# Point replacements in a nanobody against a LysR substrate-binding domain

The target is a LysR substrate binding domain-containing protein from Alphaproteobacteria.

Target sequence: MTEGNLVDIVADGFDFGVRSQPLVPSDMIAIPLGPARRYAVVATPTYFESREPPKVPSDLMAHACIRTRLPNGALFRWHFEAEGQPVHVDVEGPITLDEASLARIAVLDGLGIGYFMESDVREDIETGRLVRVLDAWTPPLAPLCLYYPSRRNPPAAFKVFVDLARELARSSRPR

Starting nanobody, numbered sequentially along the chain: QVQLVESGGGLVQPGRSLRLSCAASGYDLSISNMAWYRQAPGKQRELVASIGRSGTTNYADSVKGRFTISRDNGKNTVYLQMNSLKPEDTAVYYCNVPAYDYWGQGTQVTVSS

A model of the two together, with the target as the first chain:
Amino acid sequence: MTEGNLVDIVADGFDFGVRSQPLVPSDMIAIPLGPARRYAVVATPTYFESREPPKVPSDLMAHACIRTRLPNGALFRWHFEAEGQPVHVDVEGPITLDEASLARIAVLDGLGIGYFMESDVREDIETGRLVRVLDAWTPPLAPLCLYYPSRRNPPAAFKVFVDLARELARSSRPR
Amino acid sequence: QVQLVESGGGLVQPGRSLRLSCAASGYDLSISNMAWYRQAPGKQRELVASIGRSGTTNYADSVKGRFTISRDNGKNTVYLQMNSLKPEDTAVYYCNVPAYDYWGQGTQVTVSS
Repeated sequence: MTEGNLVDIVADGFDFGVRSQPLVPSDMIAIPLGPARRYAVVATPTYFESREPPKVPSDLMAHACIRTRLPNGALFRWHFEAEGQPVHVDVEGPITLDEASLARIAVLDGLGIGYFMESDVREDIETGRLVRVLDAWTPPLAPLCLYYPSRRNPPAAFKVFVDLARELARSSRPR
Repeated sequence: QVQLVESGGGLVQPGRSLRLSCAASGYDLSISNMAWYRQAPGKQRELVASIGRSGTTNYADSVKGRFTISRDNGKNTVYLQMNSLKPEDTAVYYCNVPAYDYWGQGTQVTVSS
């Protein structure tokens, strides 16, 4: 799933949007659409047998990094945070791919370190096929939220839509 | 065929300096990040220093303030200046192009009285 697109939804007179929670306008009602999300930086144990794992994001300059390209052709930038401050690293690697699933395959083949949504690699981490690194530098992300303006007397269709969104938000919570 | 050739290693007394060189053939060093790793017997290769395309440098805590990585793109060469050497710096030092996992053969540095 790419993180770059924000979608405003307008249907049958409803003004809805989807944004990360901090970006929701303060005069709107926000419904979280699932659990907090988190990135994971991973490589195979075999990749790390011959070299020390990175301790800080800048160590990634000395590693092979499997990069991905967004649909608009731009490189996906690896985001890191320390003490609330963004940390930027220019990563390099042998290949750049346009799908996270292909990048995961390359990382599982031992070609280098990858950067993924945690949910895409959770099983690989739990089974030990991938080792997670730089965990302190990828804190949880704010959840995506459905947002809409506050209304005193909403139409019935509006209430049904909002109730459905709240039910979907509850059902997407991790067990 | 890509070759990385390290030179400048040797036996030195504690407190002295050495300068390592890594010359590349078959590969243009100006287009990529470069790194120096070292490996003591029975240990994993550890990162010593790295230098980016733009000249941004990164150092292991154990060598900060004593070692300096640099590059000369005109000579297609990367250097590691090692000052105030300690016995703990004894290792084989490897030049590396991380993006493509190219390694040199290594040069031995031994620091002992």

Structures and binding effects alike are computed, the effects being judged from modelled complexes and not measured in an experiment.

1. The first mutant carries a single replacement, G52L, in CDR2 of the nanobody. Predicted binding is much weaker than that of the reference, the best design so far, which at this point is the starting nanobody. In the reference, G52 only grazes M61 of the target. With L52, the model no longer settles on a reliable binding mode, so no new contact can be read. A likely reason is size: glycine has no side chain, and leucine brings a bulky one to a place where the two proteins already run close. The reference is unchanged.

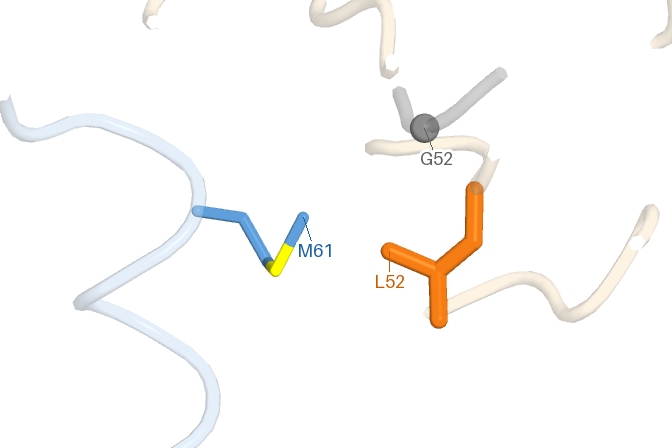
Close-up of G52L with target residue M61; the old side chain is gray, the new one orange and the target blue. Throughout, dashed lines are the polar contacts of just the one model drawn; the text follows the consensus of the predictions, so the two can differ.

2. The next mutant combines I51T in CDR2 with D101L in CDR3. The pair is expected to hurt binding badly. In the reference, I51 lies at the edge of the target's M61, while D101 forms a salt bridge with the target's R51. Neither new side chain has a dependable position in the model. L101 has no charge to offer R51, which probably contributes to the loss, but the two replacements are made together and their shares cannot be separated. The reference stays as it is.

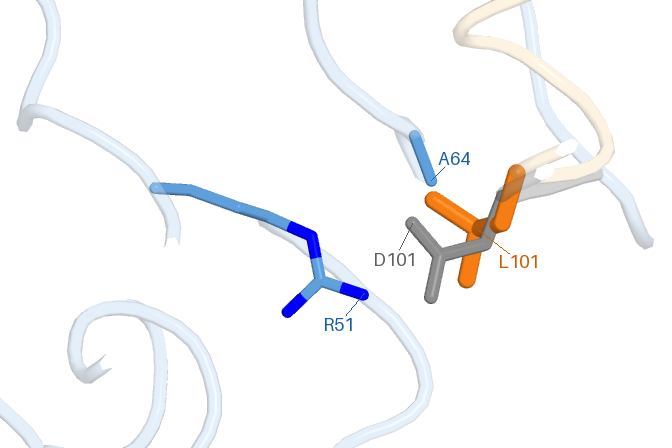
Close-up of D101L with target residues R51 and A64.

3. Here S32N in CDR1 is joined by I51P in CDR2. The modelled interface deteriorates severely. Before the change, S32 makes slight contact with the target's E92, and I51 does the same with M61. Afterwards the modelled placement is too uncertain to assign contacts to N32 or P51. Both replacements alter side-chain size next to the target, which may matter, but the contacts do not show which of them does the damage. The reference is kept.

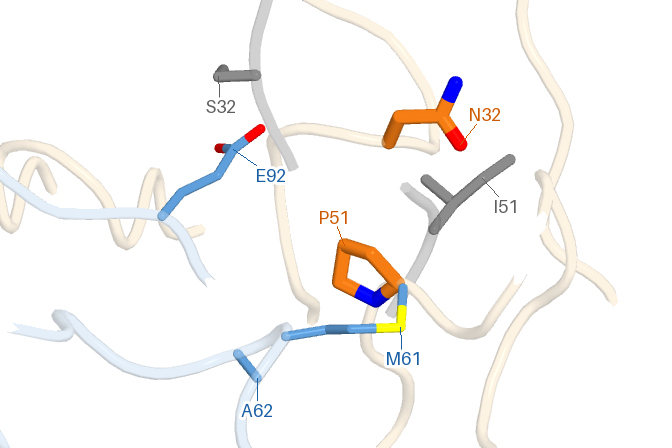
Close-up of S32N and I51P, laid onto the pose of the earlier design, with target residues M61, A62 and E92.

4. G52 is replaced again, this time by methionine: G52M, alone. Once more, predicted binding is much weaker. The glycine's light contact with the target's M61 gives way to a complex that the model cannot place with confidence. Methionine is longer and more flexible than leucine, yet it fares no better, which fits the inference that a large side chain of either shape is too much at this position. The mutant is set aside.

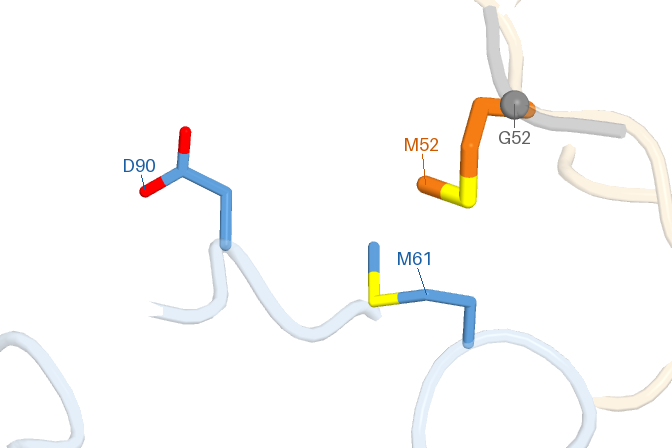
Close-up of G52M with target residues M61 and D90.

5. This mutant pairs A35L in CDR1 with D101Y in CDR3. It is expected to bind far more poorly than the reference. A35 is a small residue packed against the target's A62, and D101 holds its salt bridge with R51; the new side chains have no trustworthy pose. Tyrosine is aromatic and polar but lacks aspartate's negative charge, a plausible part of the loss. The larger L35 may be equally to blame, and the pair cannot tell them apart. The reference does not move.

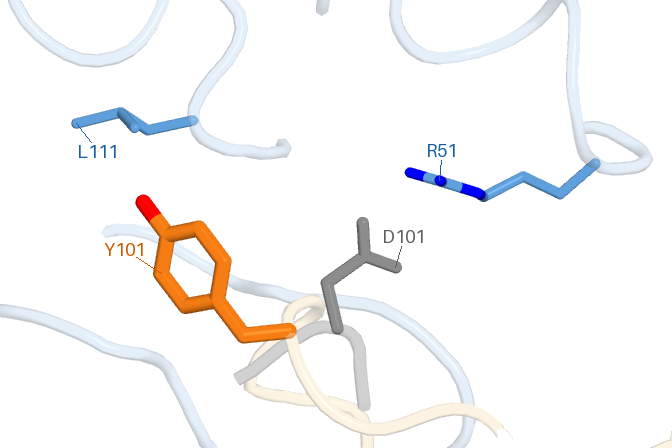
Close-up of D101Y, laid onto the pose of the earlier design, with target residues R51 and L111.

6. Two replacements near the target's E92 come together: S32I in CDR1 and R53P in CDR2. The result is a large predicted loss. In the reference both S32 and R53 touch E92 only lightly, and in the mutant neither position can be modelled reliably. R53P removes a positive charge from the neighborhood of an acidic residue, which probably does not help. How much S32I adds is unknown. The reference remains the starting nanobody.

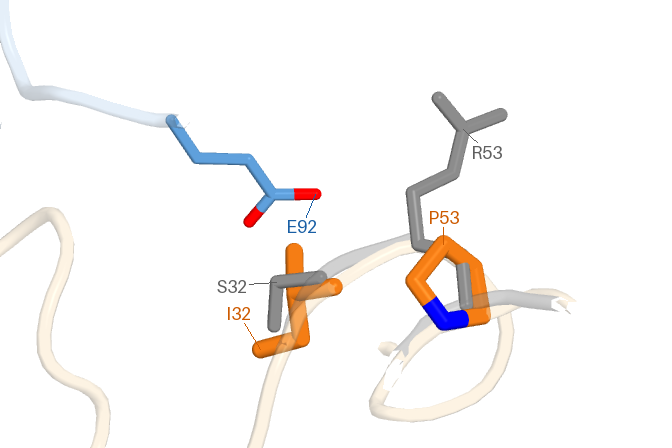
Close-up of S32I and R53P, laid onto the pose of the earlier design, with target residue E92.

7. The next mutant carries I31T in CDR1 and N58H in CDR2. Predicted binding is stronger, and this design becomes the reference. T31 keeps the same slight contact with the target's E92 that I31 has. N58 hydrogen-bonds to S58 and D59 of the target and packs against S58; H58 gives up those hydrogen bonds and packs against S58 and M61 instead. Away from the replaced positions, the backbone hydrogen bond from L47 to E52 is lost. A polar threonine may sit more comfortably than isoleucine beside acidic E92, but the pair alone does not show which replacement brings the gain.

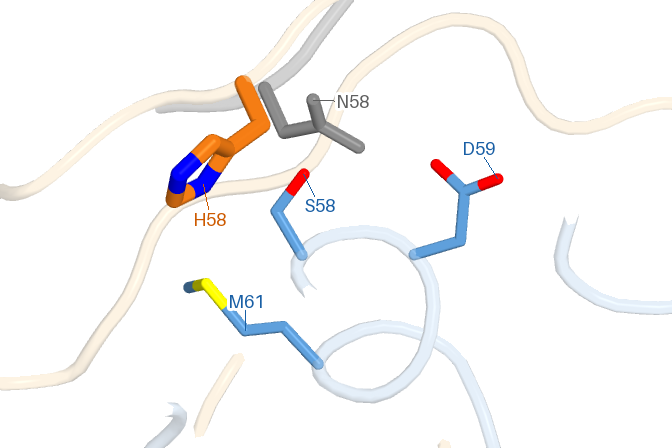
Close-up of N58H with target residues S58, D59 and M61.

8. A single replacement in CDR3 follows: Y100F. The modelled interface deteriorates, though less drastically than in the mutants whose binding mode is lost. Both Y100 and F100 pack against the target's P94, so the listed contacts do not account for the difference. What the replacement removes is a hydroxyl group, and the loss of that polar group is a possible reason. The reference keeps Y100.

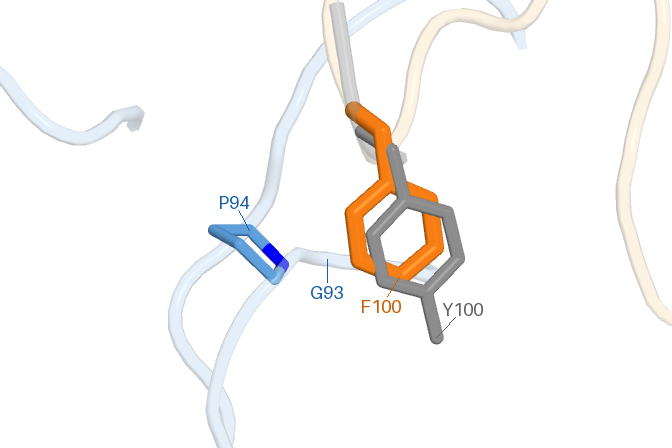
Close-up of Y100F with target residues G93 and P94.

9. Y100F returns, now together with its neighbor's replacement, A99W. Predicted binding falls much further below the reference. A99 packs against E92 and G93 of the target, and Y100 against P94; in the double mutant neither position keeps a dependable pose. Since Y100F alone costs less against the same reference, A99W appears to add harm of its own. The likely cause is bulk, as tryptophan is far larger than the alanine it replaces. The reference is unchanged.

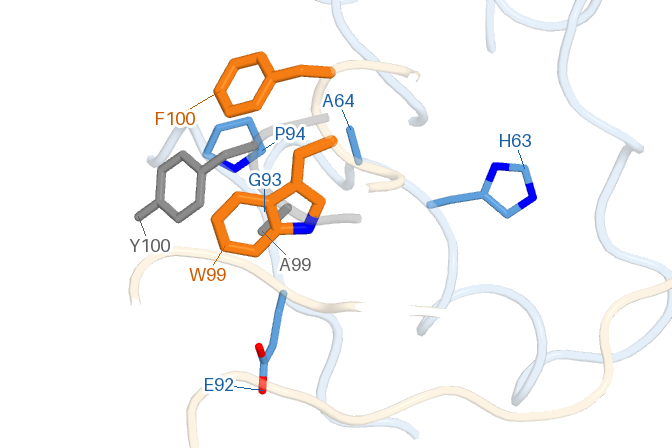
Close-up of A99W and Y100F with target residues H63, A64, E92, G93 and P94.

10. T57A, a lone replacement in CDR2, is next. It is expected to help, and the mutant becomes the reference. Nothing at the interface explains this directly: neither T57 nor A57 holds a steady contact with the target. Alanine is smaller and less polar than threonine, so any benefit presumably acts through the nanobody itself, but the model does not show how.

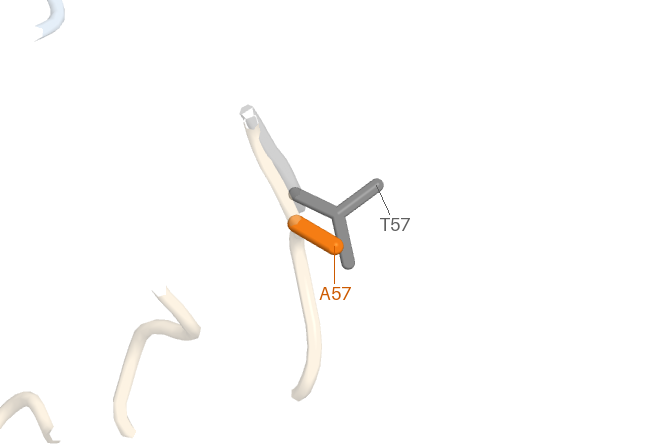
Close-up of T57A, with no target residue close enough to be drawn.

11. At position 31 in CDR1, T31I puts back the isoleucine of the starting nanobody, with nothing else altered. Predicted binding is much weaker. T31 has only a slight contact with the target's E92, and I31 has no steady contact at all. That is a small change for so large an effect, so the contacts explain it only in part; the likeliest reading is that a greasy side chain suits the surroundings of an acidic residue poorly. Because this replacement stands alone, it supports threonine as a real contributor to the earlier gain. T31 stays.

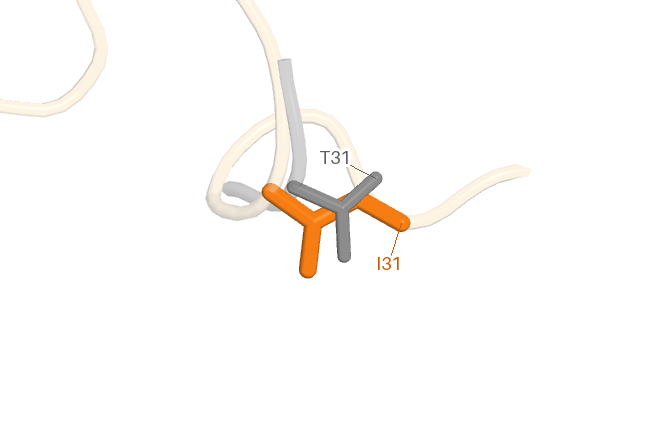
Close-up of T31I, with no target residue close enough to be drawn.

12. This mutant joins I51V in CDR2 to Y100R in CDR3. Predicted binding is essentially unchanged, and the reference is retained. V51 touches the target's M61 as lightly as I51 does, while R100 has only a marginal contact with P94 where Y100 packs against it. Valine keeps the nonpolar character of isoleucine, which may be why it is tolerated. Arginine lacks the aromatic ring but does carry a polar end, unlike phenylalanine. A small gain at one position could still hide a small loss at the other.

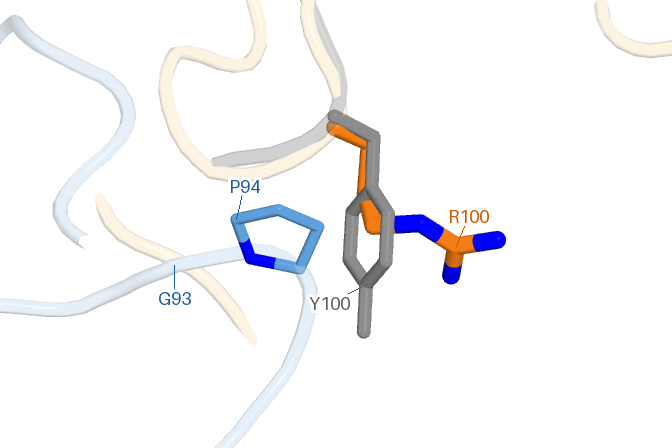
Close-up of Y100R with target residues G93 and P94.

13. M34V in CDR1 accompanies H58N in CDR2, which restores the original asparagine. The modelled interface is far poorer. Position 34 has no steady target contact before or after. N58 hydrogen-bonds to the target's S58 and still packs against it, but the packing of H58 on M61 disappears. Further away, A35 and Y37 no longer pack on A62, and the side chain of Q44 loses its hydrogen bond to the backbone of F48. The damage therefore spreads well beyond position 58, and the contacts do not reveal which replacement starts it. H58 and M34 are both kept.

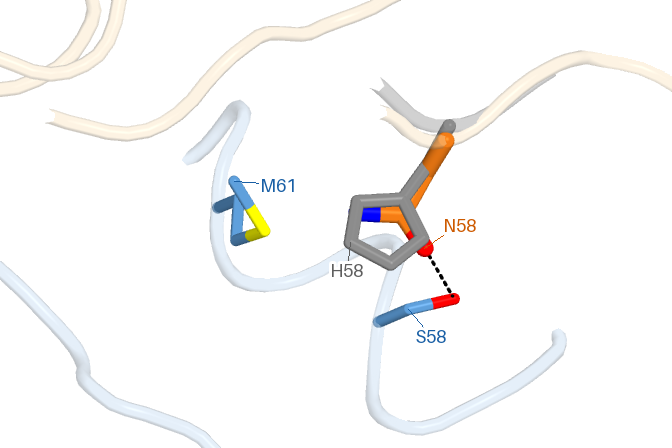
Close-up of H58N with target residues S58 and M61.

14. Two CDR3 residues change to threonine: P98T and D101T. The pair is expected to hurt binding severely. In the reference, P98 packs against A62 and H63 and shares a backbone-to-backbone hydrogen bond with A64, while D101 forms the salt bridge with R51. The model gives no reliable position for either threonine. T101 is polar but uncharged, so it cannot replace that salt bridge, a probable part of the loss; the share of P98T remains open. The reference holds.

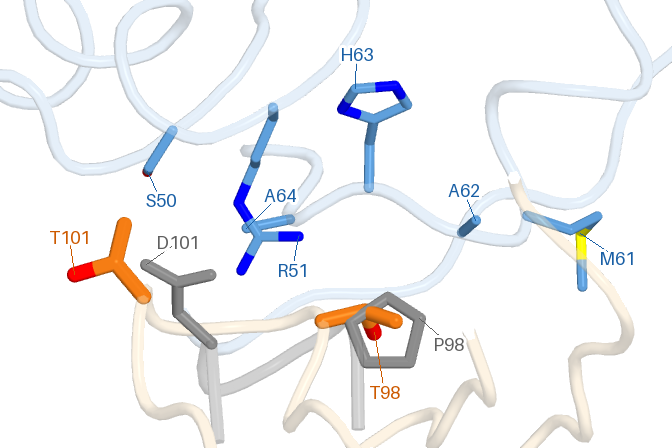
Close-up of P98T and D101T with target residues S50, R51, M61, A62, H63 and A64.

15. The following mutant combines S50A and R53K, both in CDR2. The modelled interface improves, and the design becomes the reference. S50 only brushes M61 and A62 of the target, whereas A50 packs against M61, perhaps because a nonpolar side chain suits methionine better. R53 and K53 both form a salt bridge with E92, so the positive charge is preserved. Nearby, H58 gains a hydrogen bond to D59 and loses its packing on M61. The two replacements are not tested apart, so the gain belongs to the pair.

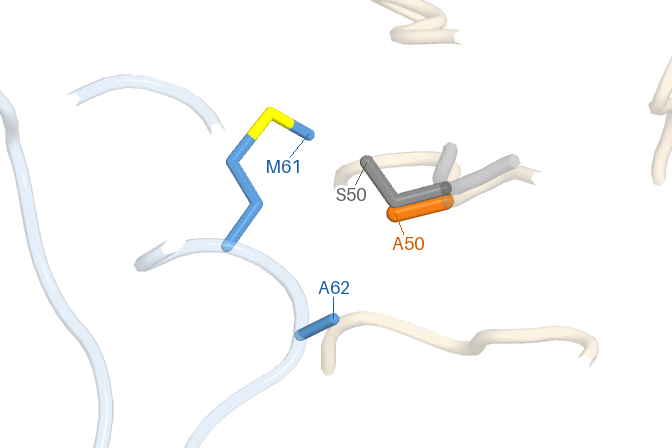
Close-up of S50A with target residues M61 and A62.

16. K53L then changes that lysine alone. Predicted binding is much weaker. The salt bridge between K53 and the target's E92 is gone, and L53 merely skims D90. A35 and Y37 also lose their packing on A62, and Q44 its side-chain hydrogen bond to the backbone of F48. Leucine is uncharged and nonpolar, a poor match for an acidic patch, which is the probable root of the loss. K53 is retained.

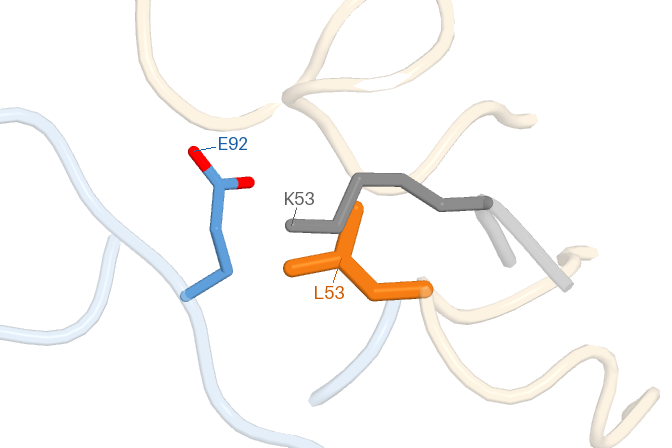
Close-up of K53L with target residue E92.

17. The last mutant brings T31I in CDR1 together with H58Y in CDR2. Predicted binding drops sharply. In the reference, T31 has its slight contact with E92, and H58 hydrogen-bonds to S58 and D59 while packing on S58; neither replacement can be placed with confidence. T31I alone is already very costly in an earlier reference, so it may account for much of the drop, and the effect of the larger Y58 cannot be isolated. The reference stands.

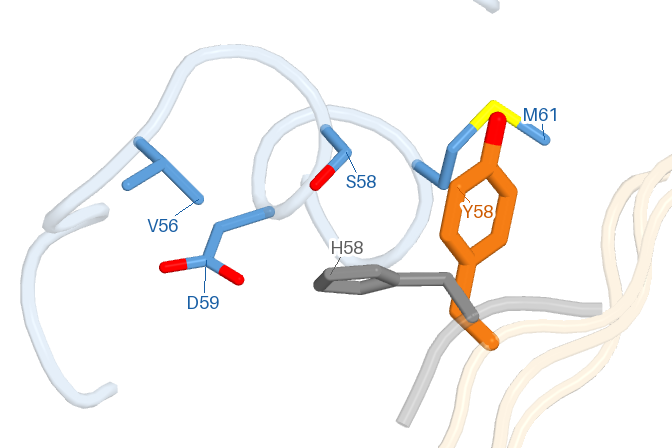
Close-up of H58Y with target residues V56, S58, D59 and M61.

The best design overall is therefore the mutant with S50A and R53K, which also carries I31T, T57A and N58H from the earlier steps. Its predicted binding is much stronger than that of the starting nanobody, and its modelled interface is confident.

Final nanobody: QVQLVESGGGLVQPGRSLRLSCAASGYDLSTSNMAWYRQAPGKQRELVAAIGKSGTAHYADSVKGRFTISRDNGKNTVYLQMNSLKPEDTAVYYCNVPAYDYWGQGTQVTVSS

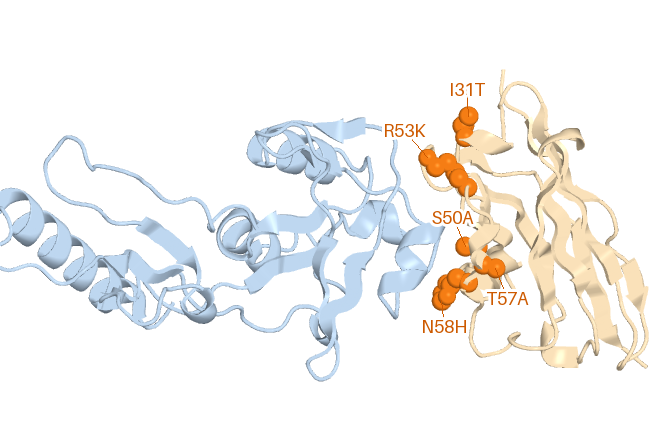
The whole final complex, with the target pale blue, the nanobody pale orange and the side chains that differ from the start shown as orange spheres.

What the predictions favor is a nanobody that places small side chains where the surfaces run close and charges opposite their partners. On the nanobody, position 52 favors glycine, since both larger replacements made alone are very costly. A35 and A99 pack against the target as small residues, and bulk looks unwelcome at both, more clearly at 99 than at 35, where the evidence comes from a pair. Position 50 seems to suit alanine against M61, though it is tested only alongside R53K.

Position 53 needs a positive charge facing the target's E92: lysine serves, and leucine alone is very harmful. D101 is best left as the acidic partner of R51, because leucine, tyrosine and threonine all accompany large losses, though always beside another replacement. Position 31 favors threonine over isoleucine near E92. Position 58 appears to favor histidine, but asparagine and tyrosine are never tested there alone. At position 100, tyrosine is preferred to phenylalanine, and arginine may be tolerated. At 51, a nonpolar valine is accepted in company, while threonine and proline appear only in poor pairs.

N33, Y37, Q44 and L47 also contact the target in the final model but are never replaced, so keeping them is a cautious choice, not a tested one. T57A is a reminder that a residue without target contact can still matter to the prediction. Above all, the predictions advise against bulk at tight positions and against greasy side chains beside the acidic E92.